Researcher: The target is a phage tail assembly chaperone from Marinobacterium, and the chain shown may be one domain of it.
Target sequence: MADLTRDQVLTADDRKTKTVKVDEWGKGATLTVITWNAKQRDQFDTYVYETKDDDKNLRSLFVAISVIDPETRKQKFTLQDIEALNDKAEAPLTRLWEAAMELNPVLTSQFEEIAKNS
Starting binder sequence: DEFEEAMKEELLKGVKILKEVAEKKIKEGDEIGKKVYESLNDVEEETKKADSSDILYEMFLILLKLAKKLLS

Structure prediction before any mutation:
Amino acid sequence: MADLTRDQVLTADDRKTKTVKVDEWGKGATLTVITWNAKQRDQFDTYVYETKDDDKNLRSLFVAISVIDPETRKQKFTLQDIEALNDKAEAPLTRLWEAAMELNPVLTSQFEEIAKNS
Amino acid sequence: DEFEEAMKEELLKGVKILKEVAEKKIKEGDEIGKKVYESLNDVEEETKKADSSDILYEMFLILLKLAKKLLS
């Protein structure tokens, strides 16, 4: 077992993507979801922590955080887009949410932290 | 379907983890622990029965609420 160097860590390609069909928004249209980096995970944690339970829009949250430009890997949306995303058709949002959840199984890590602190 | 099965597995792992936390609260005499544990049993049963991703999404929301109660 080898201990990795700083450069090996920083240059490793460690992110996966999924392409999701969103024909409702254009014939043959697709969007790309990605495994989160630390910044994206912080956006998720902040939203869940700061948002009241009755106001949570987790499907739109996953879309806003997870959908990226496949060439630049920059997010296409911000958290301020959640309200607008909530007005979109449910079916493509659900497909995007499902893909994002498959790439980012956040529940286990969230609950393990809770168990460790209690 | 593949998503539903993976989501069920993750939700059931979350239930198990939160039950352990609730059990600690019960041992400490915290009445919240008992209520959360009972709710976790309901989530477990509904998750196992679930036949749509909409139901699984609702169970996900409920688990986050229960976790928050255990931290309060």
């Amino acid at each position: 077992m080898a201990d990795l160097t700083r450069d090996q860590v920083l240059t490793a390609d460690d992110r996966k993507t999924k392409t999701v069909k969103v024909d409702e928004w254009g014939k043959g249209a697709t969007l790309t979801v990605i495994t989160w980096n630390a910044k994206q995970r912080d956006q998720f944690d902040t939203y869940v922590y700061e948002t009241k339970d009755d106001d949570k829009n987790l499907r739109s949250l996953f879309v806003a955080i997870s959908v990226i430009d496949p060439e630049t890997r920059k997010q296409k949306f911000t958290l301020q887009d959640i309200e607008a995303l909530n007005d979109k058709a449910e079916a493509p949002l659900t497909r995007l949410w499902e893909a994002a959840m498959e790439l980012n199984p956040v529940l286990t890590s969230q609950f393990e932290e809770i168990a460790k602190n209690s | 379907d593949e998503f539903e099965e993976a989501m069920k597995e993750e939700l059931l792992k979350g239930v198990k983890i939160l039950k352990e936390v609730a059990e600690k609260k019960i041992k400490e005499g915290d009445e919240i622990g008992k209520k959360v544990y009972e709710s976790l049993n309901d989530v477990e049963e509904e998750t196992k029965k679930a036949d749509s991703s909409d139901i699984l999404y609702e169970m996900f929301l409920i688990l986050l609420k229960l976790a928050k109660k255990l931290l309060s």
Everything we discuss, structures and outcomes alike, is computed rather than measured: these are in silico predictions of binding, based on how a model rates the interface.

The first step joins two substitutions, p.Ile17Thr/p.Lys65Pro. In the starting design, which is our first reference, binder Ile17 on the first helix rests against the target's Phe111 and Glu112, while binder Lys65 on the third helix lies along the target's Asp53. Would this pair be a step backward for the binder?

Modeller: Yes, predicted binding worsens by a large margin, so the starting design remains the reference. The model gives no trustworthy placement for either new residue, so there are no new contacts to read. Proline is a poor fit inside a helix, which may be part of the trouble, but the pair can't be split from this step alone.

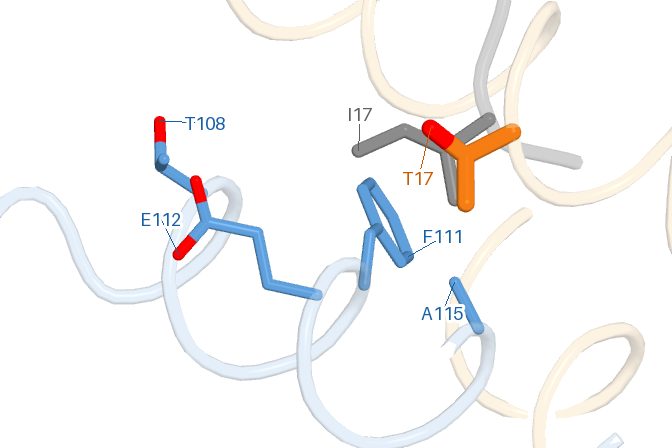
p.Ile17Thr with the target's Thr108, Phe111, Glu112 and Ala115; the old side chain is gray, the new one orange and the target's residues blue. Each close-up shows one of several predicted models, with close polar atoms joined by dashes; a bond that most other predictions lack is treated as absent in the text.

Researcher: Next is p.Lys24Arg, near the end of the first helix. Binder Lys24 hydrogen-bonds to the backbone of the target's Ser118. Would the arginine variant be preferred over the reference for engaging the target?

Modeller: No; neither is predicted to bind better, and the reference stays. Arg24 hydrogen-bonds to the backbone of the target's Ala115 and to Ser118 itself. One positively charged, hydrogen-bonding side chain replaces another, which probably explains the even result.

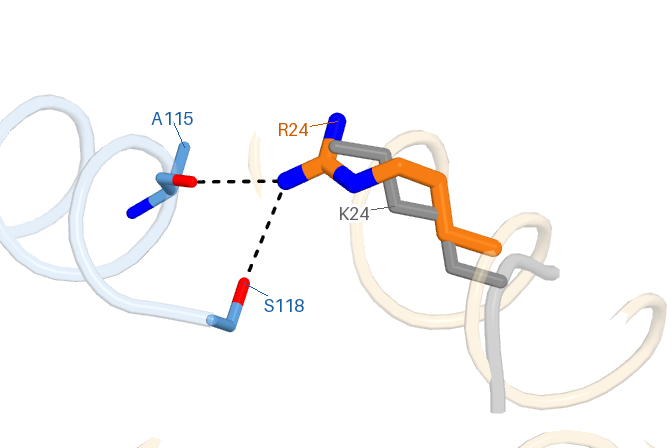
p.Lys24Arg with the target's Ala115 and Ser118.

Researcher: Now p.Phe60Tyr, on the third helix. Binder Phe60 packs against the target's Leu58, Phe62 and Leu107. How does the substitution change affinity for the target?

Modeller: It probably raises it, so the tyrosine variant becomes the reference. Tyr60 keeps Leu58 and Leu107, gives up Phe62, and gains Phe111 and Gln110, with a hydrogen bond to Gln110. The likely benefit is that tyrosine keeps the aromatic ring and adds a hydroxyl that can pair with a polar neighbor. Elsewhere, Lys24 loses its hydrogen bond to the Ser118 backbone, so the gain isn't free.

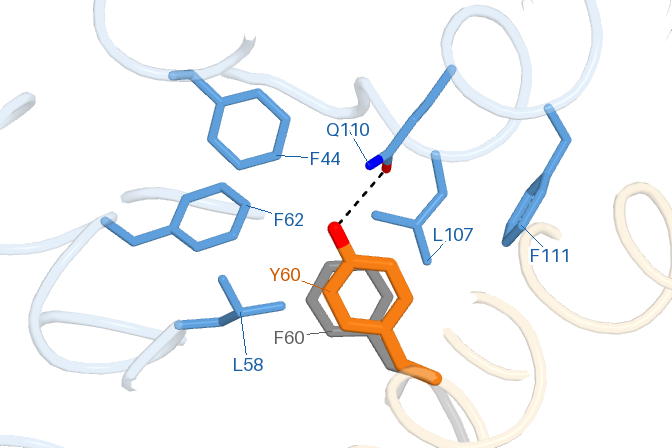
p.Phe60Tyr with the target's Phe44, Leu58, Phe62, Leu107, Gln110 and Phe111.

Researcher: The next substitution is p.Gly14Val, in the middle of the first helix. Binder Gly14 has no side chain to offer and only grazes the target's Phe111. Would valine there be a step backward?

Modeller: No, a step forward by the model's reckoning, and Val14 is carried into the reference. It packs against the target's Leu107 and Phe111. Some neighboring contacts go: binder Leu11 leaves Leu107 and Ile17 leaves Phe111. The improvement plausibly comes from placing a small apolar side chain against an apolar patch that glycine leaves uncovered.

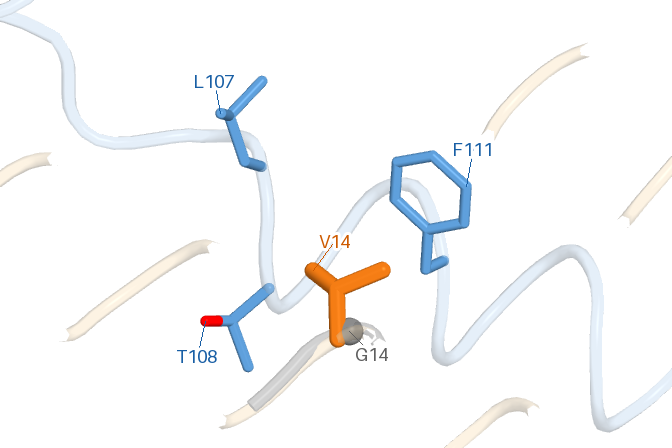
p.Gly14Val with the target's Leu107, Thr108 and Phe111.

Researcher: Then p.Phe3Met, near the start of the first helix. Binder Phe3 packs against the target's Trp97, Glu98, Met101 and Glu102. Would the methionine variant be preferred over the reference?

Modeller: No, the reference is predicted to bind much better, and it stays. The model can't settle on a position for Met3. Methionine is apolar too, so what goes missing is the aromatic ring, which may matter beside Trp97.

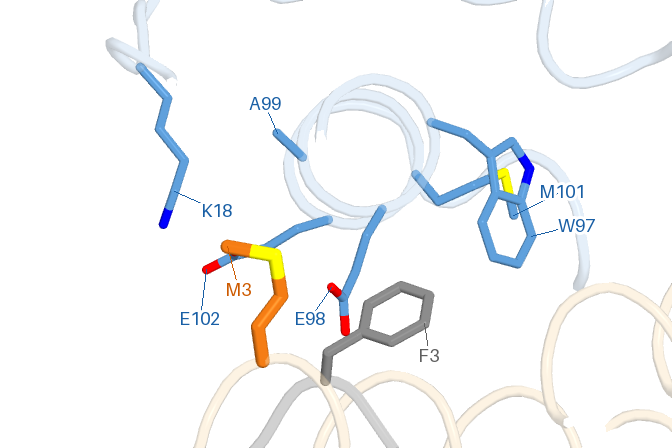
p.Phe3Met with the target's Lys18, Trp97, Glu98, Ala99, Met101 and Glu102.

Researcher: Two substitutions on the third helix come together next, p.Tyr57Thr/p.Tyr60Glu. Binder Tyr57 packs against the target's Leu58, Arg59 and Trp97 and hydrogen-bonds to the backbone of Lys56 and Leu58. Binder Tyr60 has the contacts it gained earlier, with Leu58, Leu107, Gln110 and Phe111. How does the pair change affinity?

Modeller: It probably lowers it, and by a lot, so both tyrosines stay in the reference. Neither new side chain gets a reliable placement. Two aromatic rings leave at once, and a negative charge arrives among largely apolar target residues. Either change could be doing the damage; the step doesn't say which.

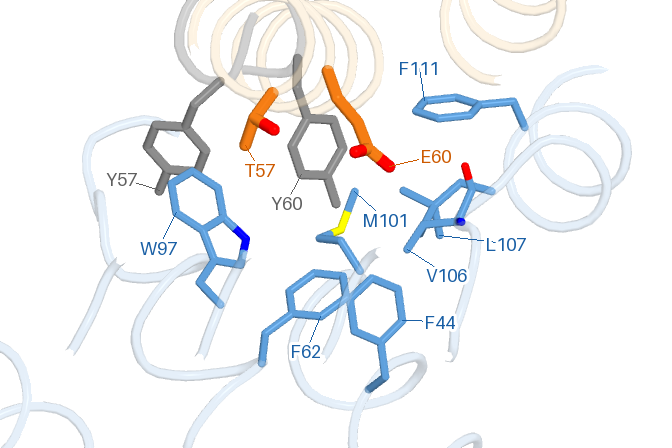
p.Tyr57Thr/p.Tyr60Glu with the target's Phe44, Phe62, Trp97, Met101, Val106, Leu107 and Phe111.

Researcher: Back to the first helix for p.Ile17Lys. In the current reference, binder Ile17 touches only the target's Glu112, so lysine would face an opposite charge. Would it be a step backward?

Modeller: Yes, predicted binding worsens greatly, and Ile17 stays. The salt bridge with Glu112 does form in the model. However, binder Glu10 loses its packing on the target's Pro105 and Leu107 and its hydrogen bond to the Leu107 backbone. Those losses may outweigh the new charge pair, though that is only an inference.

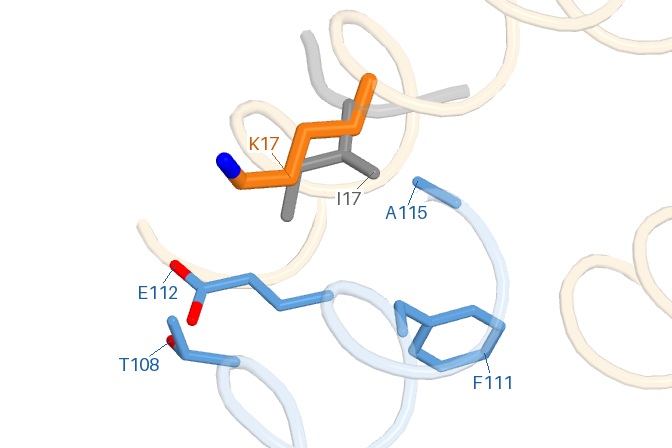
p.Ile17Lys with the target's Thr108, Phe111, Glu112 and Ala115.

Researcher: The following step is p.Val14Ala/p.Tyr57Met. Binder Val14 packs against the target's Leu107 and Phe111, and Tyr57 has the packing and backbone hydrogen bonds described before. Would this variant be preferred over the reference?

Modeller: No, the reference is predicted to bind far better and is kept. Ala14 still reaches Phe111 but not Leu107. Met57 keeps Leu58, Arg59 and Trp97 but makes neither backbone hydrogen bond, as its side chain has no hydroxyl. Both positions lose something, so the blame can't be assigned here.

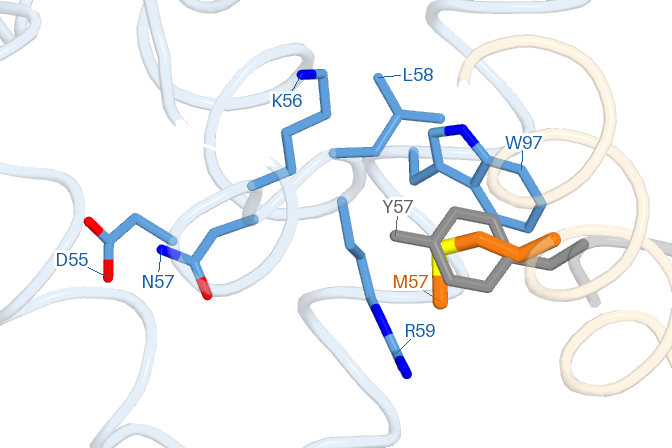
p.Tyr57Met with the target's Asp55, Lys56, Asn57, Leu58, Arg59 and Trp97.

Researcher: Next is p.Leu64Trp, on the third helix, where binder Leu64 packs against the target's Phe111. How does the larger side chain change affinity?

Modeller: It probably lowers it, by a large margin, and the reference keeps Leu64. Yet Trp64 touches more of the target: Val48, Leu58, Gln110, Phe111 and Ile114. Binder Glu10, meanwhile, loses its contact with Pro105 and its hydrogen bonds to the backbone of Leu107 and Thr108. The contacts don't fully explain so large a drop; tryptophan's bulk may disturb the fit around it.

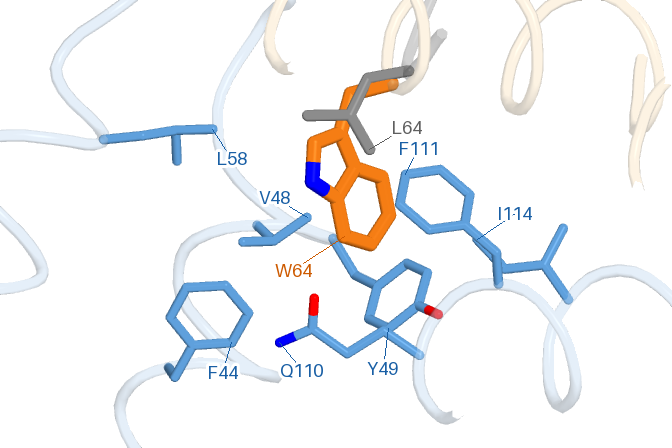
p.Leu64Trp with the target's Phe44, Val48, Tyr49, Leu58, Gln110, Phe111 and Ile114.

Researcher: Another pair at familiar positions: p.Val14Met/p.Tyr57Trp. Binder Val14 still covers the target's Leu107 and Phe111, and Tyr57 still sits on Leu58, Arg59 and Trp97 with its two backbone hydrogen bonds. Is this a step backward?

Modeller: Yes, the model expects much weaker binding, and the reference is unchanged. Neither new residue is placed with any confidence. Both substitutions enlarge the side chain, so crowding is a possible cause, but the two effects remain tangled.

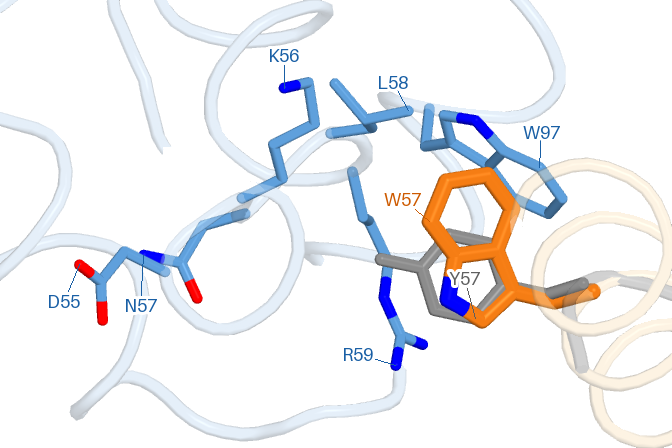
p.Tyr57Trp with the target's Asp55, Lys56, Asn57, Leu58, Arg59 and Trp97.

Researcher: Now p.Phe3Leu. Binder Phe3 is still packed against the target's Trp97, Glu98, Met101 and Glu102. Would leucine be preferred there?

Modeller: No, the reference is again predicted to bind far better, so Phe3 stays. Leu3 has no dependable position in the model. Like methionine, leucine is apolar but lacks a ring, which fits the idea that this site needs an aromatic side chain.

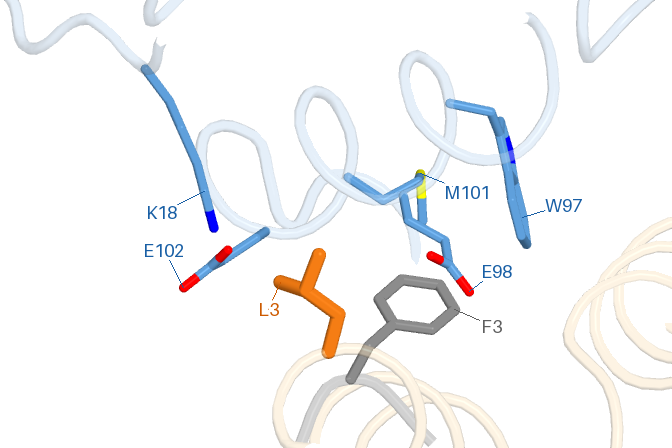
p.Phe3Leu with the target's Lys18, Trp97, Glu98, Met101 and Glu102.

Researcher: The next step is p.Met7Phe/p.Leu71Met. Binder Met7, one turn along from Phe3, packs against the target's Trp97 and Met101. Leu71, near the end of the third helix, packs against Ile114 and Ser118. How does the pair change affinity?

Modeller: It probably raises it, and both substitutions enter the reference. Phe7 keeps Trp97 and Met101 and adds Leu107, while Met71 keeps the same two contacts as leucine. The wider reach of the phenylalanine ring is a plausible source of the gain, but the substitutions aren't tested separately.

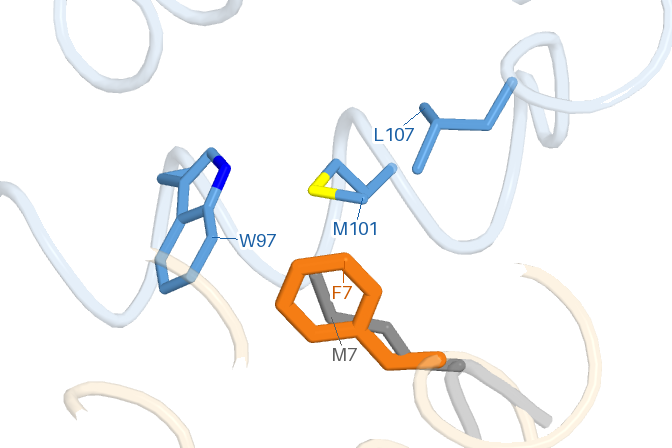
p.Met7Phe with the target's Trp97, Met101 and Leu107.

Researcher: Then p.Leu61His, on the third helix, where binder Leu61 packs against the target's Leu58. Would histidine be a step backward?

Modeller: Yes, predicted binding falls sharply, and Leu61 stays in the reference. His61 still touches Leu58 and also meets Lys56, so contact is not what's lost. More likely, a polar ring is a poorer partner for Leu58 than an apolar side chain.

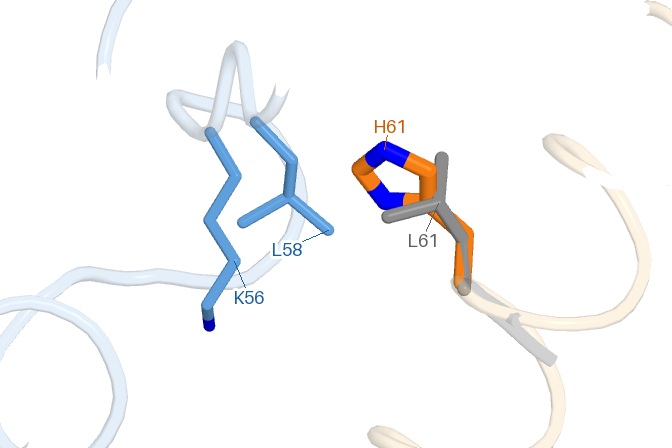
p.Leu61His with the target's Lys56 and Leu58.

Researcher: The same histidine returns with a companion, p.Ser39Gly/p.Leu61His. Binder Ser39 is on the second helix and has no steady contact with the target; Leu61 still packs on Leu58. Would this double variant be preferred over the reference?

Modeller: No, the reference is predicted to bind far better and is retained. Gly39 makes no steady contact either, and His61 again meets Lys56 and Leu58. Since histidine alone already brings a large drop, it probably accounts for much of this one; glycine at least doesn't rescue it.

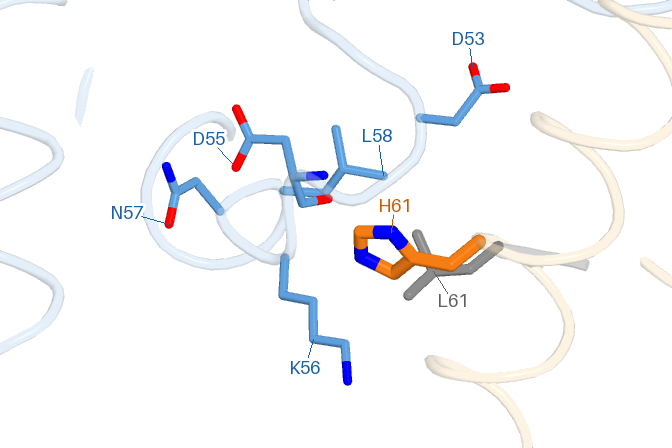
p.Leu61His, from the step with p.Ser39Gly, with the target's Asp53, Asp55, Lys56, Asn57 and Leu58.

Researcher: Next, p.Met59Gln. Binder Met59 is on the third helix but has no steady target contact. How does glutamine change affinity?

Modeller: It probably leaves it unchanged, so the reference stays as it is. Gln59 makes no steady contact either. A residue that doesn't meet the target can plausibly go from apolar to polar without affecting the interface.

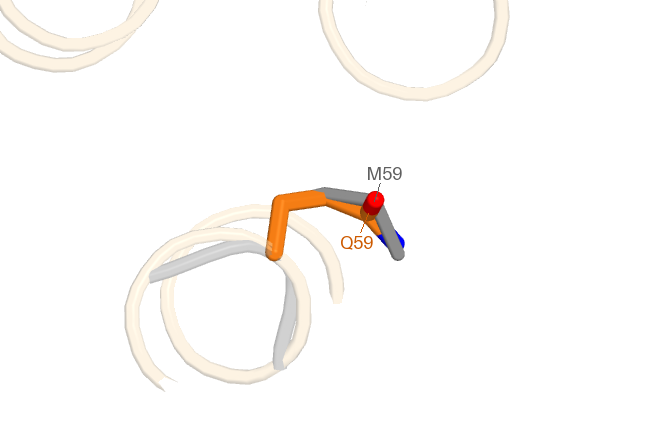
p.Met59Gln, with no target residue close enough to be drawn.

Researcher: Finally p.Tyr57Met on its own, which earlier came only alongside p.Val14Ala. In the present reference, binder Tyr57 packs against the target's Leu58, Arg59 and Trp97 and hydrogen-bonds to the backbone of Leu58. Is it a step backward?

Modeller: Yes, binding is predicted to be plainly worse, and Tyr57 stays. Met57 still packs on Leu58 and Trp97, but it loses Arg59 and the backbone hydrogen bond. Methionine can supply apolar contact but not the tyrosine's hydroxyl, which probably accounts for some of the loss.

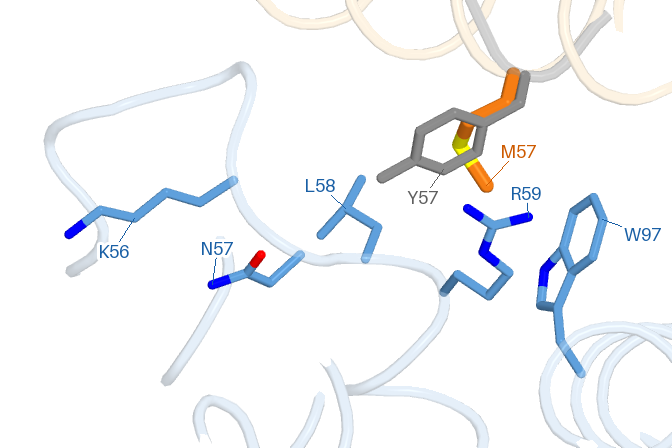
p.Tyr57Met with the target's Lys56, Asn57, Leu58, Arg59 and Trp97.

Researcher: Which design is the overall best, then?

Modeller: The reference set by p.Met7Phe/p.Leu71Met, which also carries p.Phe60Tyr and p.Gly14Val. It is predicted to bind far better than the starting design.
Final binder sequence: DEFEEAFKEELLKVVKILKEVAEKKIKEGDEIGKKVYESLNDVEEETKKADSSDILYEMYLILLKLAKKLMS

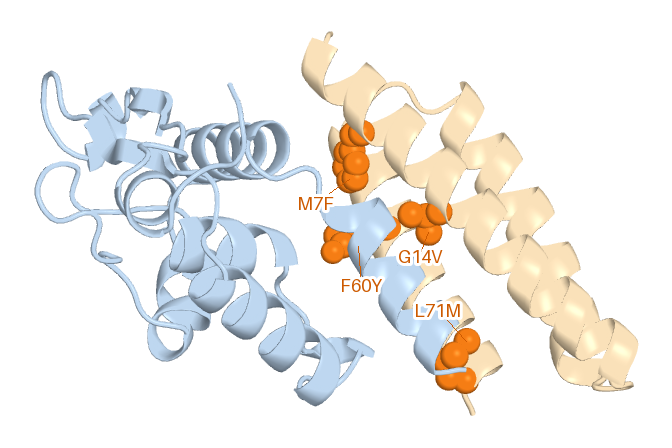
The whole final complex, target pale blue and binder pale orange, with the side chains that differ from the start as orange spheres.

Researcher: What does this target want from a binder?

Modeller: The predictions favor two binder helices, the first and third, laid over a largely apolar surface. At position 3, phenylalanine is favored beside the target's Trp97 and Met101; methionine and leucine both fail there. Phenylalanine at 7 extends that patch toward Leu107, though its benefit is only seen together with Met71. Valine at 14 covers Leu107 and Phe111 better than glycine; alanine and methionine were tried only alongside changes at 57, so their own effects are unknown.

On the third helix, tyrosine suits positions 57 and 60, where a ring packs on apolar residues and a hydrogen bond is made as well, to the Leu58 backbone and to Gln110 respectively. Losing Tyr57 to methionine is costly even alone. Leucine is favored at 61 and 64, facing Leu58 and Phe111.

The things to avoid are histidine at 61, tryptophan at 64 and lysine at 17, even though each makes target contacts in the model. A glutamate at 60 or a proline at 65 looks risky, but each was tried only in a pair. Position 24 accepts lysine or arginine, and position 59, away from the target, tolerates a polar residue. The broader lesson is that more contacts, or even a new salt bridge, don't guarantee better predicted binding: the side chain also has to suit its surroundings.